# Mutating a nanobody against the chemotaxis protein CheD

The target was the chemotaxis protein CheD from an unclassified Halobaculum.

Target sequence: MVATDGAVLVTSGLGSCLGVALYHPTTGVGGLLHAMLPEAADRPGADEKFVVDGIDALVDALAAAGAPPDGLHAKVAGAAQMIEFDLGEDAGSVGERNVAAAEAALADRDIPLVDADTGGARGRSLRFETDTGTLHVSYAGGETIVL

Starting nanobody, numbered sequentially along the chain, as is the target: QVQLVESGGGLVQAGGSLRLSCAASGRDFSRRDMGWFRQAQGKEREFVATITGSDGSPYYTNSVKGRFTISRDDATNTVYLQMNSLKPEDTAIYYCAAGIFLGKSYLENPRLYAYWGQGTQVTVSS

This is the structural model for those sequences.
Amino acid sequence: MVATDGAVLVTSGLGSCLGVALYHPTTGVGGLLHAMLPEAADRPGADEKFVVDGIDALVDALAAAGAPPDGLHAKVAGAAQMIEFDLGEDAGSVGERNVAAAEAALADRDIPLVDADTGGARGRSLRFETDTGTLHVSYAGGETIVL
Amino acid sequence: QVQLVESGGGLVQAGGSLRLSCAASGRDFSRRDMGWFRQAQGKEREFVATITGSDGSPYYTNSVKGRFTISRDDATNTVYLQMNSLKPEDTAIYYCAAGIFLGKSYLENPRLYAYWGQGTQVTVSS
Repeated sequence: MVATDGAVLVTSGLGSCLGVALYHPTTGVGGLLHAMLPEAADRPGADEKFVVDGIDALVDALAAAGAPPDGLHAKVAGAAQMIEFDLGEDAGSVGERNVAAAEAALADRDIPLVDADTGGARGRSLRFETDTGTLHVSYAGGETIVL
Repeated sequence: QVQLVESGGGLVQAGGSLRLSCAASGRDFSRRDMGWFRQAQGKEREFVATITGSDGSPYYTNSVKGRFTISRDDATNTVYLQMNSLKPEDTAIYYCAAGIFLGKSYLENPRLYAYWGQGTQVTVSS
């Protein structure tokens, strides 16, 4: 999701999924990604399903909307450690792998990570105000924090 | 969200010592990678040292190893740079910077630190 001129972007249902908010402080253009898995590799799905591919697509979409990559800032939230039965004992949780993928993808693009709220065992919903760069995180049970 | 304020700079003779402090405000100091960068007149800003939030491991540029020590105090939200055996080539503006979730190979990249102090001047006379 990409917005110009002060839109509010929302997404819900972040268990082990990762929300990635990118925004350009001086233009107020921003976007919000809700990714489920670290990277596509040979898996089917739209780029936005995957952290790495989704960040690439979001950066490109933001540039097209007037927010050049040089100057983007990032906030991330989600990646709870849900009960995972599809992972091997040696693998990190899907959430941990999503965070690691985001860290690497953002760093490779020189996008600084401003703040984060990841891990824990609670699901999250996000509300991102693109003109302020404010990311509201709501937990199951009603608690809210601001990044 | 985070403000960084450096102090402790000044004029010192070669061979002397200074201790820089960086007071941080804002949430989650203990998770942040806290670094020192410096910029001499006419040169690019360069990495000096970082202490990670994840495990408190220090990392230094080669020219300061054995002379400078970075440390952090999470109870007071402060990072320090103890600078011993100072040389004239250490003369620069020293900046405190804050990042988060930086991998080892990214600690020297100033573009990945989201927050910066205003800098404190260190001048080492011969």

All structures and binding outcomes here are computer predictions, judged by a modelled interface score rather than by experiment.

1. In the nanobody's CDR1 loop, Arg27 was mutated to Leu and Asp28 to Asn. Arg27 had formed a salt bridge with target Asp115, while Asp28 lay close to that same negative charge. Predicted binding was much weaker than for the starting design, which remained the reference. No reliable complex emerged, so the effects of removing an attraction and a repulsion could not be separated.

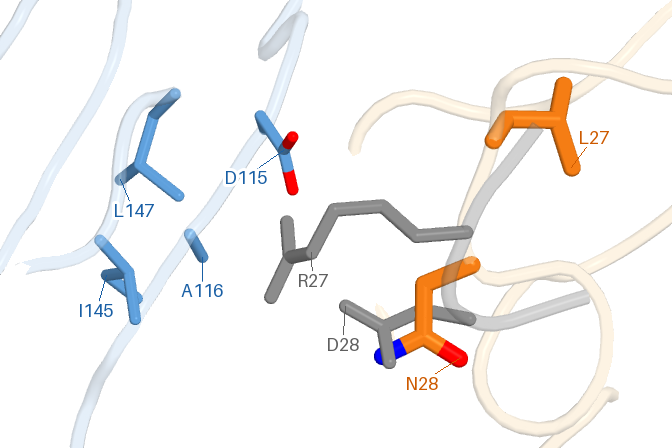
Arg27 to Leu and Asp28 to Asn near target Asp115 and Ala116, with old side chains gray, new ones orange and target residues blue. Only one of the repeated predictions is pictured each time, with dashes for its possible hydrogen bonds; a bond that most other predictions lack is treated as absent in the text.

2. This candidate combined Asp28 to Thr with two CDR3 mutations, Tyr106 to Phe and Glu108 to Gln. Asp28 had sat near target Asp115, Tyr106 had rested on target Ala107 and hydrogen-bonded to Asp108, and Glu108 had no lasting contact. The predicted effect was strongly negative, and the binder's placement became uncertain. Phenylalanine lacks tyrosine's hydrogen-bonding hydroxyl, which may have contributed.

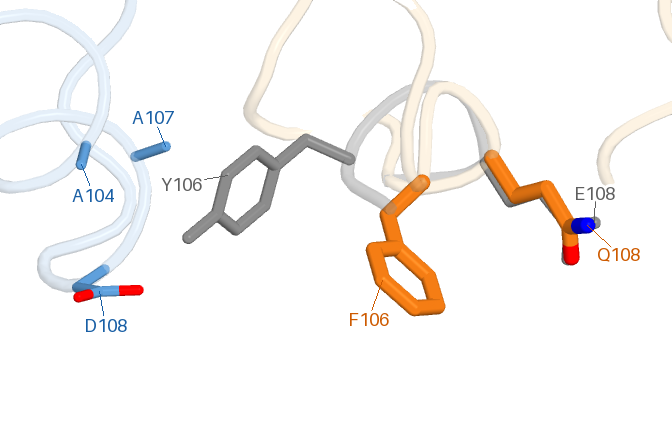
Tyr106 to Phe and Glu108 to Gln near target Ala107 and Asp108.

3. Arg27 to Asn was paired with Leu112 to Phe and Tyr113 to Arg in CDR3. Arg27 had paired with target Asp115, Leu112 had lain against target Ala107 and Asp110, and Tyr113 had grazed target Pro112. The candidate was far inferior by the score, with no dependable binding geometry. A rigid phenyl ring may have fitted poorly in leucine's place.

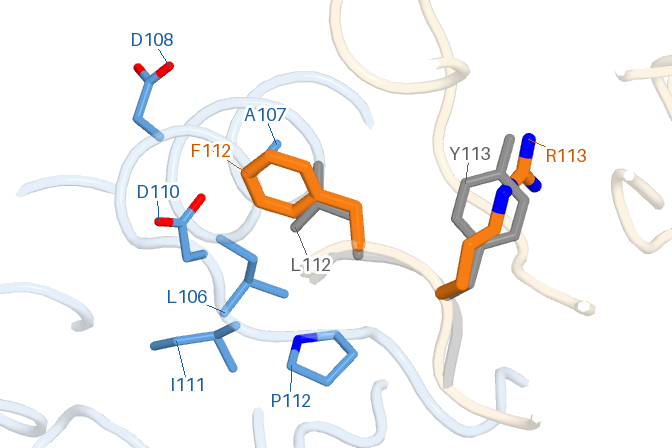
Leu112 to Phe and Tyr113 to Arg near target Ala107, Asp110 and Pro112.

4. Three CDR3 residues changed: Tyr106 to His, Leu112 to Arg and Tyr115 to Leu. The first two had shared target Ala107, with Tyr106 also bonding to target Asp108, and Tyr115 had covered target Val114. The set was predicted to impair binding severely. The model could not place this binder with confidence, perhaps because several packing surfaces were reshaped at once.

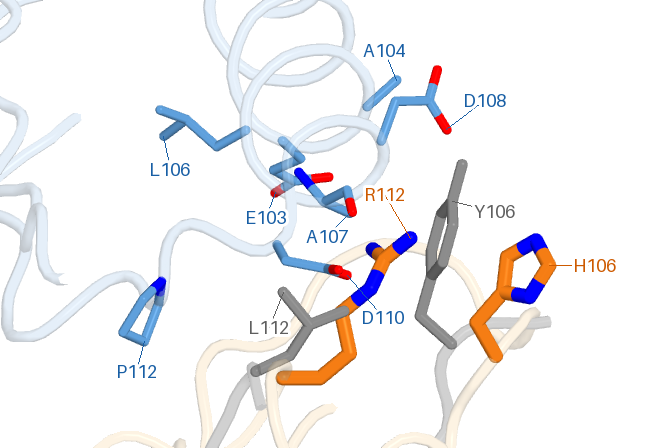
Leu112 to Arg and Tyr106 to His near target Ala107, Asp108 and Asp110.

5. Ile100 to Asp, in CDR3, accompanied Leu112 to Phe. Ile100 had leaned on target Leu113, and Leu112 on target Ala107 and Asp110. The pair was predicted to be highly deleterious and gave no trustworthy complex. Burying a carboxylate against leucine is generally costly, although the change at position 112 could equally have been responsible.

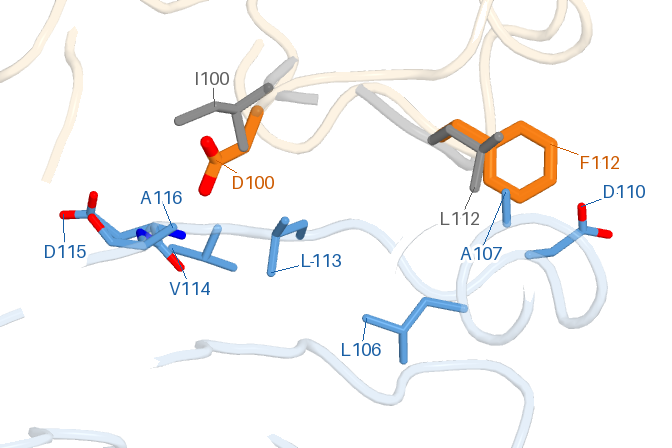
Leu112 to Phe and Ile100 to Asp near target Ala107, Asp110 and Leu113.

6. Arg27 to His altered a salt-bridge partner of target Asp115, and Tyr115 to Phe altered the ring lying on target Val114. The candidate was superior by the score and became the reference. His27 made no persistent contact, while Phe115 still covered the valine. The Arg27 salt bridge thus appeared dispensable. A purely nonpolar ring may have suited the valine, but the contacts did not explain the gain.

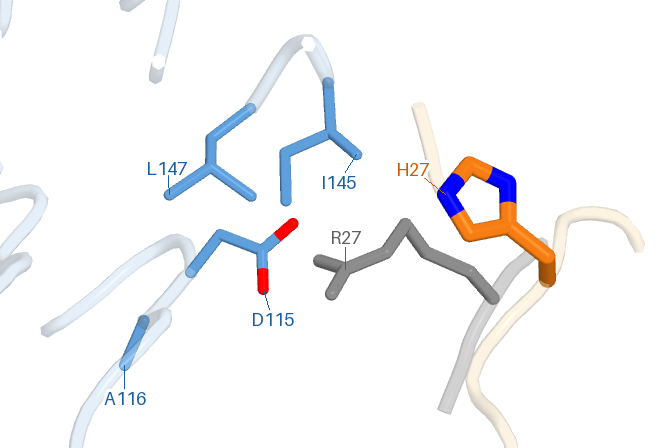
Arg27 to His near target Asp115, Ile145 and Leu147.

7. Arg32 to Lys in CDR1 was combined with Tyr113 to Ser and Ala114 to Val in CDR3. Arg32 had bonded to the backbone of target Val114 and formed a salt bridge with Asp115. Tyr113 had brushed target Pro112, and Ala114 had touched target Val114. Predicted binding was far weaker, with no well-defined complex. Keeping a positive charge at position 32 was not enough, and a branched residue at 114 may have crowded the interface.

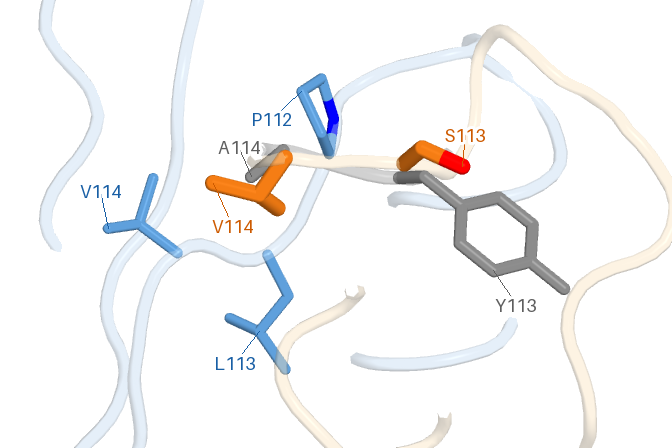
Ala114 to Val and Tyr113 to Ser near target Pro112, Leu113 and Val114.

8. Leu112, which met target Ala107 and Asp110, became Gln, and Tyr113, at the edge of target Pro112, became Phe. The predicted effect was large and negative, leaving the binding position unresolved. Putting a polar amide in place of a packed leucine seemed a likelier cause than removing a peripheral hydroxyl.

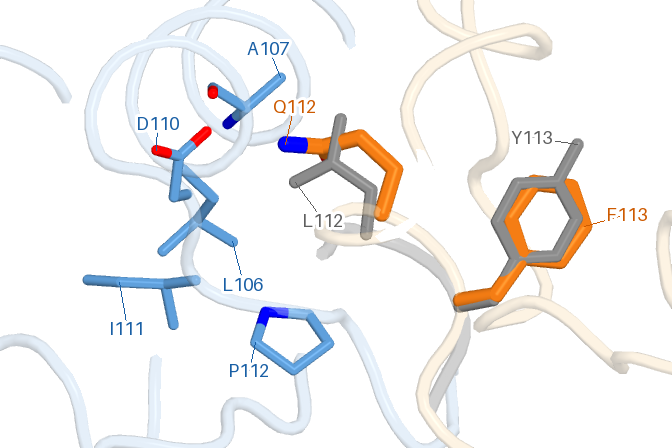
Leu112 to Gln and Tyr113 to Phe near target Ala107, Asp110 and Pro112.

9. The CDR3 mutations Asn109 to Tyr, Arg111 to Ile and Leu112 to Ile all involved neighbors of target Asp110. Asn109 had hydrogen-bonded to it and the other two had pressed against it, with Leu112 also reaching target Ala107. This candidate was predicted to impair binding greatly, and no credible arrangement was found. The aspartate was probably poorly served by more hydrophobic surroundings.

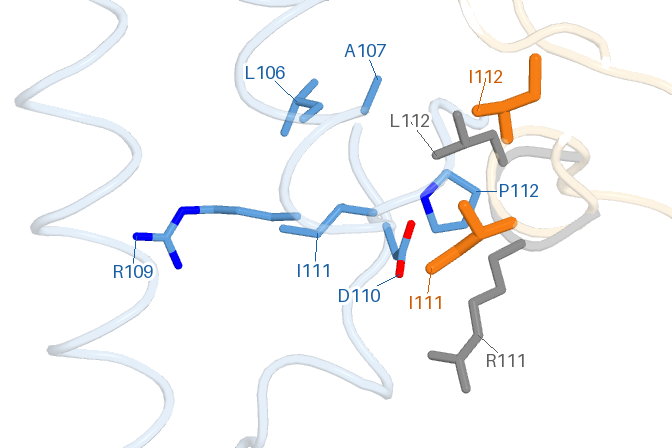
Leu112 to Ile and Arg111 to Ile near target Ala107 and Asp110.

10. Phe101 to Ile, Arg111 to Phe and Phe115 to Pro were introduced in CDR3. Phe101 had spanned target Glu103, Leu113 and Ala116, Arg111 had adjoined target Asp110, and Phe115 had covered target Val114. By the score, the result was markedly inferior, and its docking was unreliable. Two contacting rings and a positive charge were removed, and proline may also have distorted the loop.

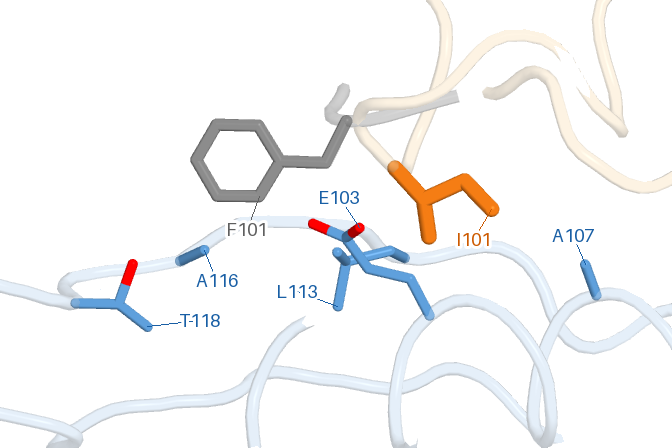
Phe101 to Ile near target Glu103, Leu113 and Ala116.

11. Arg32 to Trp was tested with Glu108 to Gln. Arg32 had engaged the backbone of target Val114 and the charge of Asp115, whereas Glu108 had no stable partner. The pair was predicted to improve binding, and this candidate became the reference. Trp32 lay against target Val114, and Gln108 still made no steady contact. Binder Ile100 gained contacts with target Val114 and Asp115, as did binder Leu102 with target Val99. Meanwhile, binder Arg31 lost its bond to the backbone of target Ala116, and binder Phe101 left target Glu103 and Leu113. The new nonpolar packing may have outweighed these losses, though removing a negative charge near an acidic surface could also have helped.

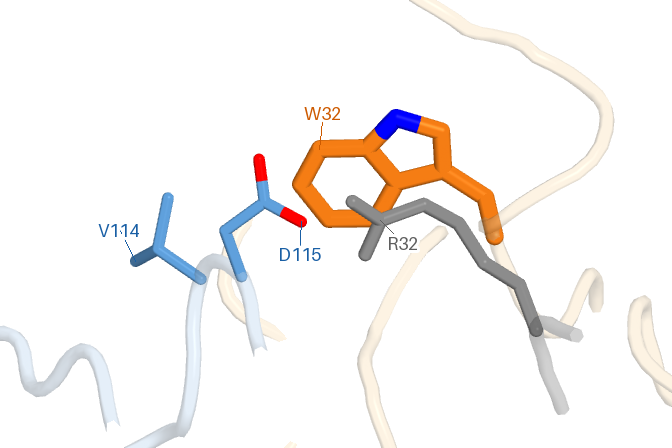
Arg32 to Trp beside target Val114 and Asp115.

12. His27 to Arg was combined with Ile100 to Val and Leu102 to Trp in CDR3. His27 had no regular partner, and Ile100 had contacted target Leu113, Val114 and Asp115. Leu102 had touched target Val99, Glu103 and Leu113, with a backbone hydrogen bond to Glu103. Predicted binding was stronger, and all three mutations passed into the new reference. Arg27 only skimmed target Val146. Val100 kept isoleucine's contacts and added a backbone-to-backbone hydrogen bond with target Leu113. Trp102 reached target Val76, Val99, Ala102, Glu103, Leu113, Ala116 and Thr118, and hydrogen-bonded to the threonine. Its broad indole plausibly filled a largely nonpolar patch between helix and strands, while the shorter valine may have let the backbones approach. No mutation was tested alone.

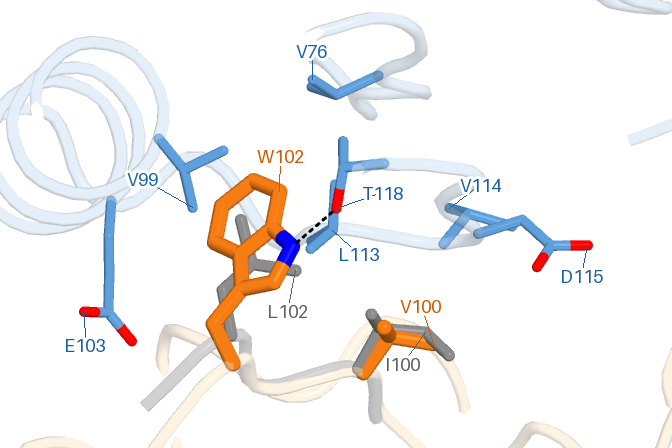
Leu102 to Trp and Ile100 to Val among target Val76, Val99, Glu103, Leu113 and Thr118.

13. The next candidate carried Arg31 to Val in CDR1, with Arg111 to Tyr and Ala114 to Gly. Arg31 had formed a salt bridge with target Asp115 and bonded to the backbone of Val146. Arg111 had paired with target Asp110, and Ala114 had rested on target Pro112. The mutations were predicted to be severely deleterious, and no convincing complex remained. Losing two salt bridges together was a plausible cause.

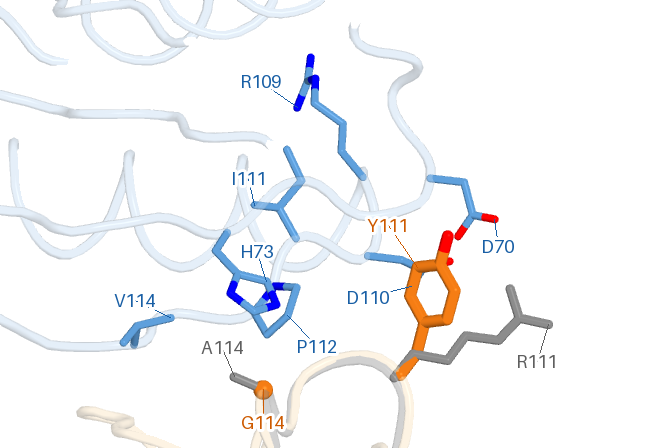
Arg111 to Tyr and Ala114 to Gly near target Asp110, Pro112 and Val114.

14. Trp102 to Phe changed the residue covering the patch from target Val76 to Thr118, and Tyr106 to Asp changed the ring lying on target Glu103 and Ala107. The predicted effect was negative, so the reference stood. Phe102 kept much of the packing and made a backbone hydrogen bond to target Glu103, but lost target Ala102 and Thr118. Asp106 brought a like charge close to that glutamate. Binder Trp32 gained a bond to the backbone of target Val114, while binder Val100 lost contact with that residue. Both the smaller ring and charge repulsion probably counted against the candidate.

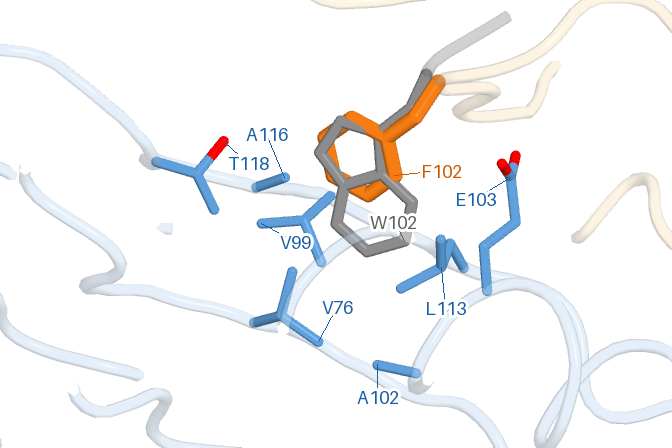
Trp102 to Phe among target Val76, Val99, Ala102 and Thr118.

15. Val100 to Met, Gly103 to Leu and Tyr106 to Asn were made in CDR3. Val100 had lain along target Leu113 to Asp115, Gly103 had just reached target Glu103, and Tyr106 had covered Glu103 and Ala107. The candidate was inferior by the score. Met100 touched target Asp115 and Ala116 but lacked the backbone bond to Leu113. Leu103 contacted target Glu103 and Ala104, and both it and Asn106 hydrogen-bonded to the glutamate. Binder Trp102 lost target Val76 and its bond to Thr118, and binder Phe115 lost target Val114. The loop appeared to have traded its earlier fit for less valuable contacts around target Glu103.

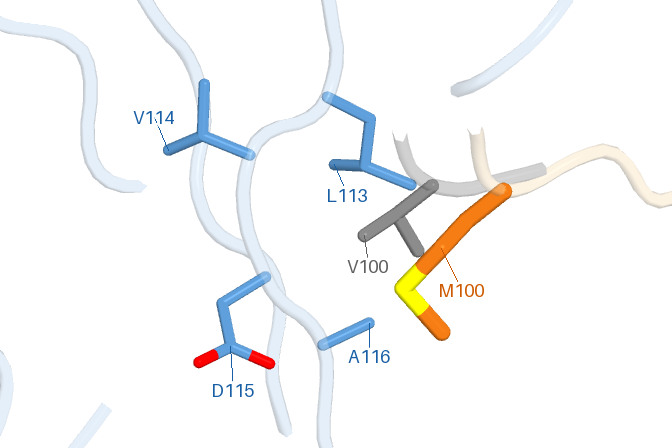
Val100 to Met beside target Leu113, Val114, Asp115 and Ala116.

16. Arg111 to Val and Leu112 to Phe replaced the salt-bridge partner of target Asp110 and the leucine between it and target Ala107. Predicted binding was much weaker, and the binder's orientation was uncertain. As in earlier candidates, this corner seemed sensitive to charge, shape or both.

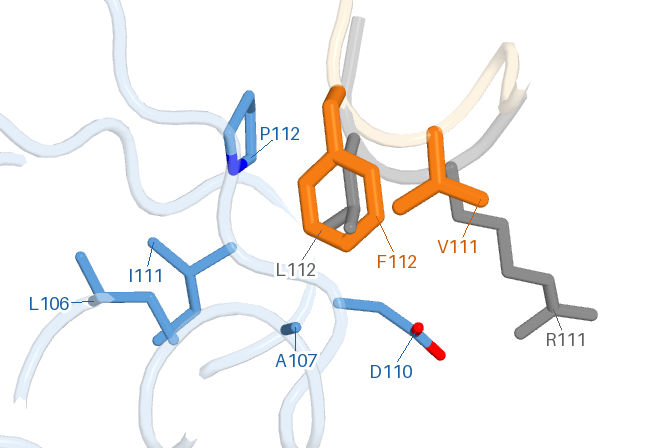
Leu112 to Phe and Arg111 to Val near target Ala107 and Asp110.

17. Gly103 to His and Tyr113 to Phe altered residues in only glancing contact with target Glu103 and Pro112, respectively. They were predicted to impair binding. His103 and binder Trp102 made backbone hydrogen bonds to target Glu103, and Phe113 still grazed the proline. Binder Trp32 and Ala114 also gained contacts with target Val114. These additions did not explain the decline, though the loop may have needed glycine's flexibility.

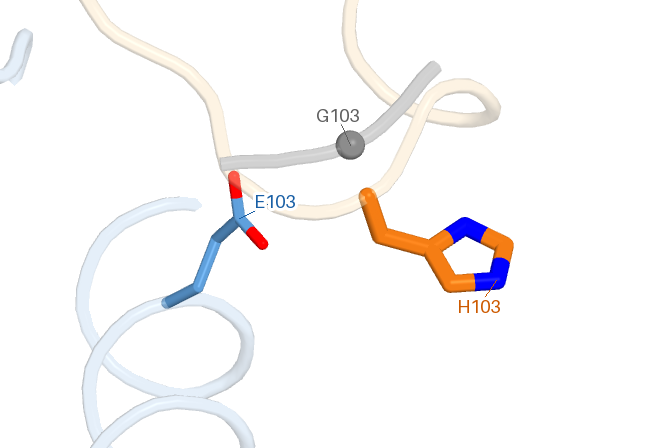
Gly103 to His beside target Glu103.

18. Arg31 to Lys, Trp102 to Tyr and Leu112 to His were combined. Arg31 had engaged target Asp115 and Val146, Trp102 had covered the patch around target Val99 and Thr118, and Leu112 had met target Ala107 and Asp110. The predicted effect was strongly negative, with no secure placement of the binder. Lysine kept the charge and tyrosine an aromatic ring, but neither preserved the original shape, and the change at 112 may have sufficed alone.

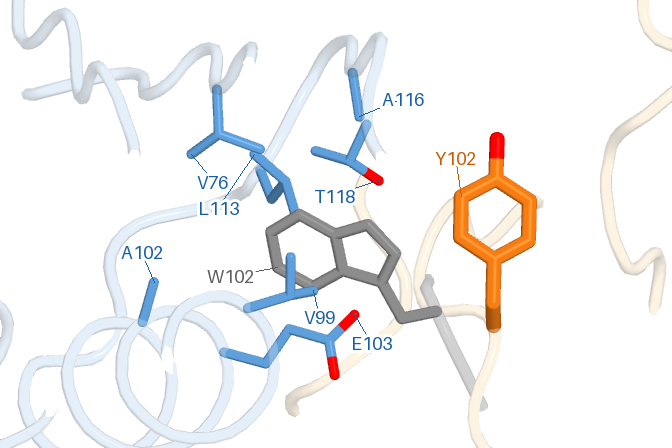
Trp102 to Tyr among target Val76, Val99, Glu103 and Thr118.

Candidate 12 was the best overall, with a confidently modelled interface and much stronger predicted binding than the start. It carried Arg32 to Trp, Ile100 to Val, Leu102 to Trp, Glu108 to Gln and Tyr115 to Phe, with Arg27 restored.

Final sequence: QVQLVESGGGLVQAGGSLRLSCAASGRDFSRWDMGWFRQAQGKEREFVATITGSDGSPYYTNSVKGRFTISRDDATNTVYLQMNSLKPEDTAIYYCAAGVFWGKSYLQNPRLYAFWGQGTQVTVSS

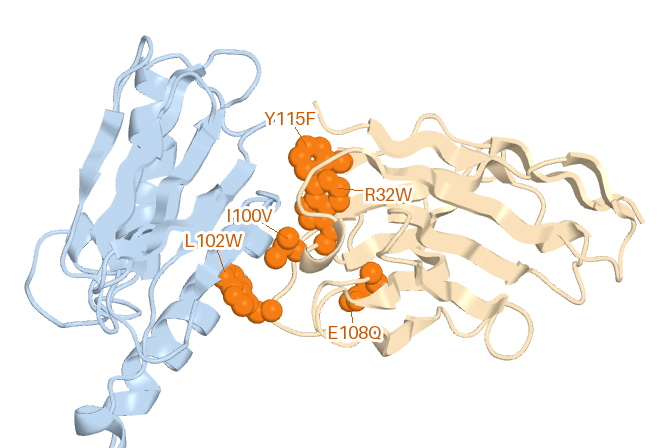
The whole final complex, with the target pale blue, the binder pale orange and side chains that differ from the start shown as orange spheres.

The predictions favored a nonpolar center flanked by positive charges. At binder position 102, tryptophan covered the patch formed by target Val76, Val99, Leu113 and Ala116 and bonded to Thr118. A compact valine at binder position 100 accompanied backbone pairing with target Leu113. Binder Tyr106 and Leu112 covered target Ala107, while binder Ala114 and Phe115 met target Pro112 and Val114. Binder Arg31 and Arg111 answered target Asp115 and Asp110, whereas the starting salt bridges from positions 27 and 32 could be given up.

The predictions disfavored acidic residues at binder positions 100 and 106, smaller rings at 102 and bulky replacements for Gly103. Every candidate that replaced binder Arg31, Arg111 or Leu112 lost its reliable binding geometry. Because mutations always came in groups, these preferences remain inferences, but they favor preserving those residues and the tryptophan's fit over simply adding contacts.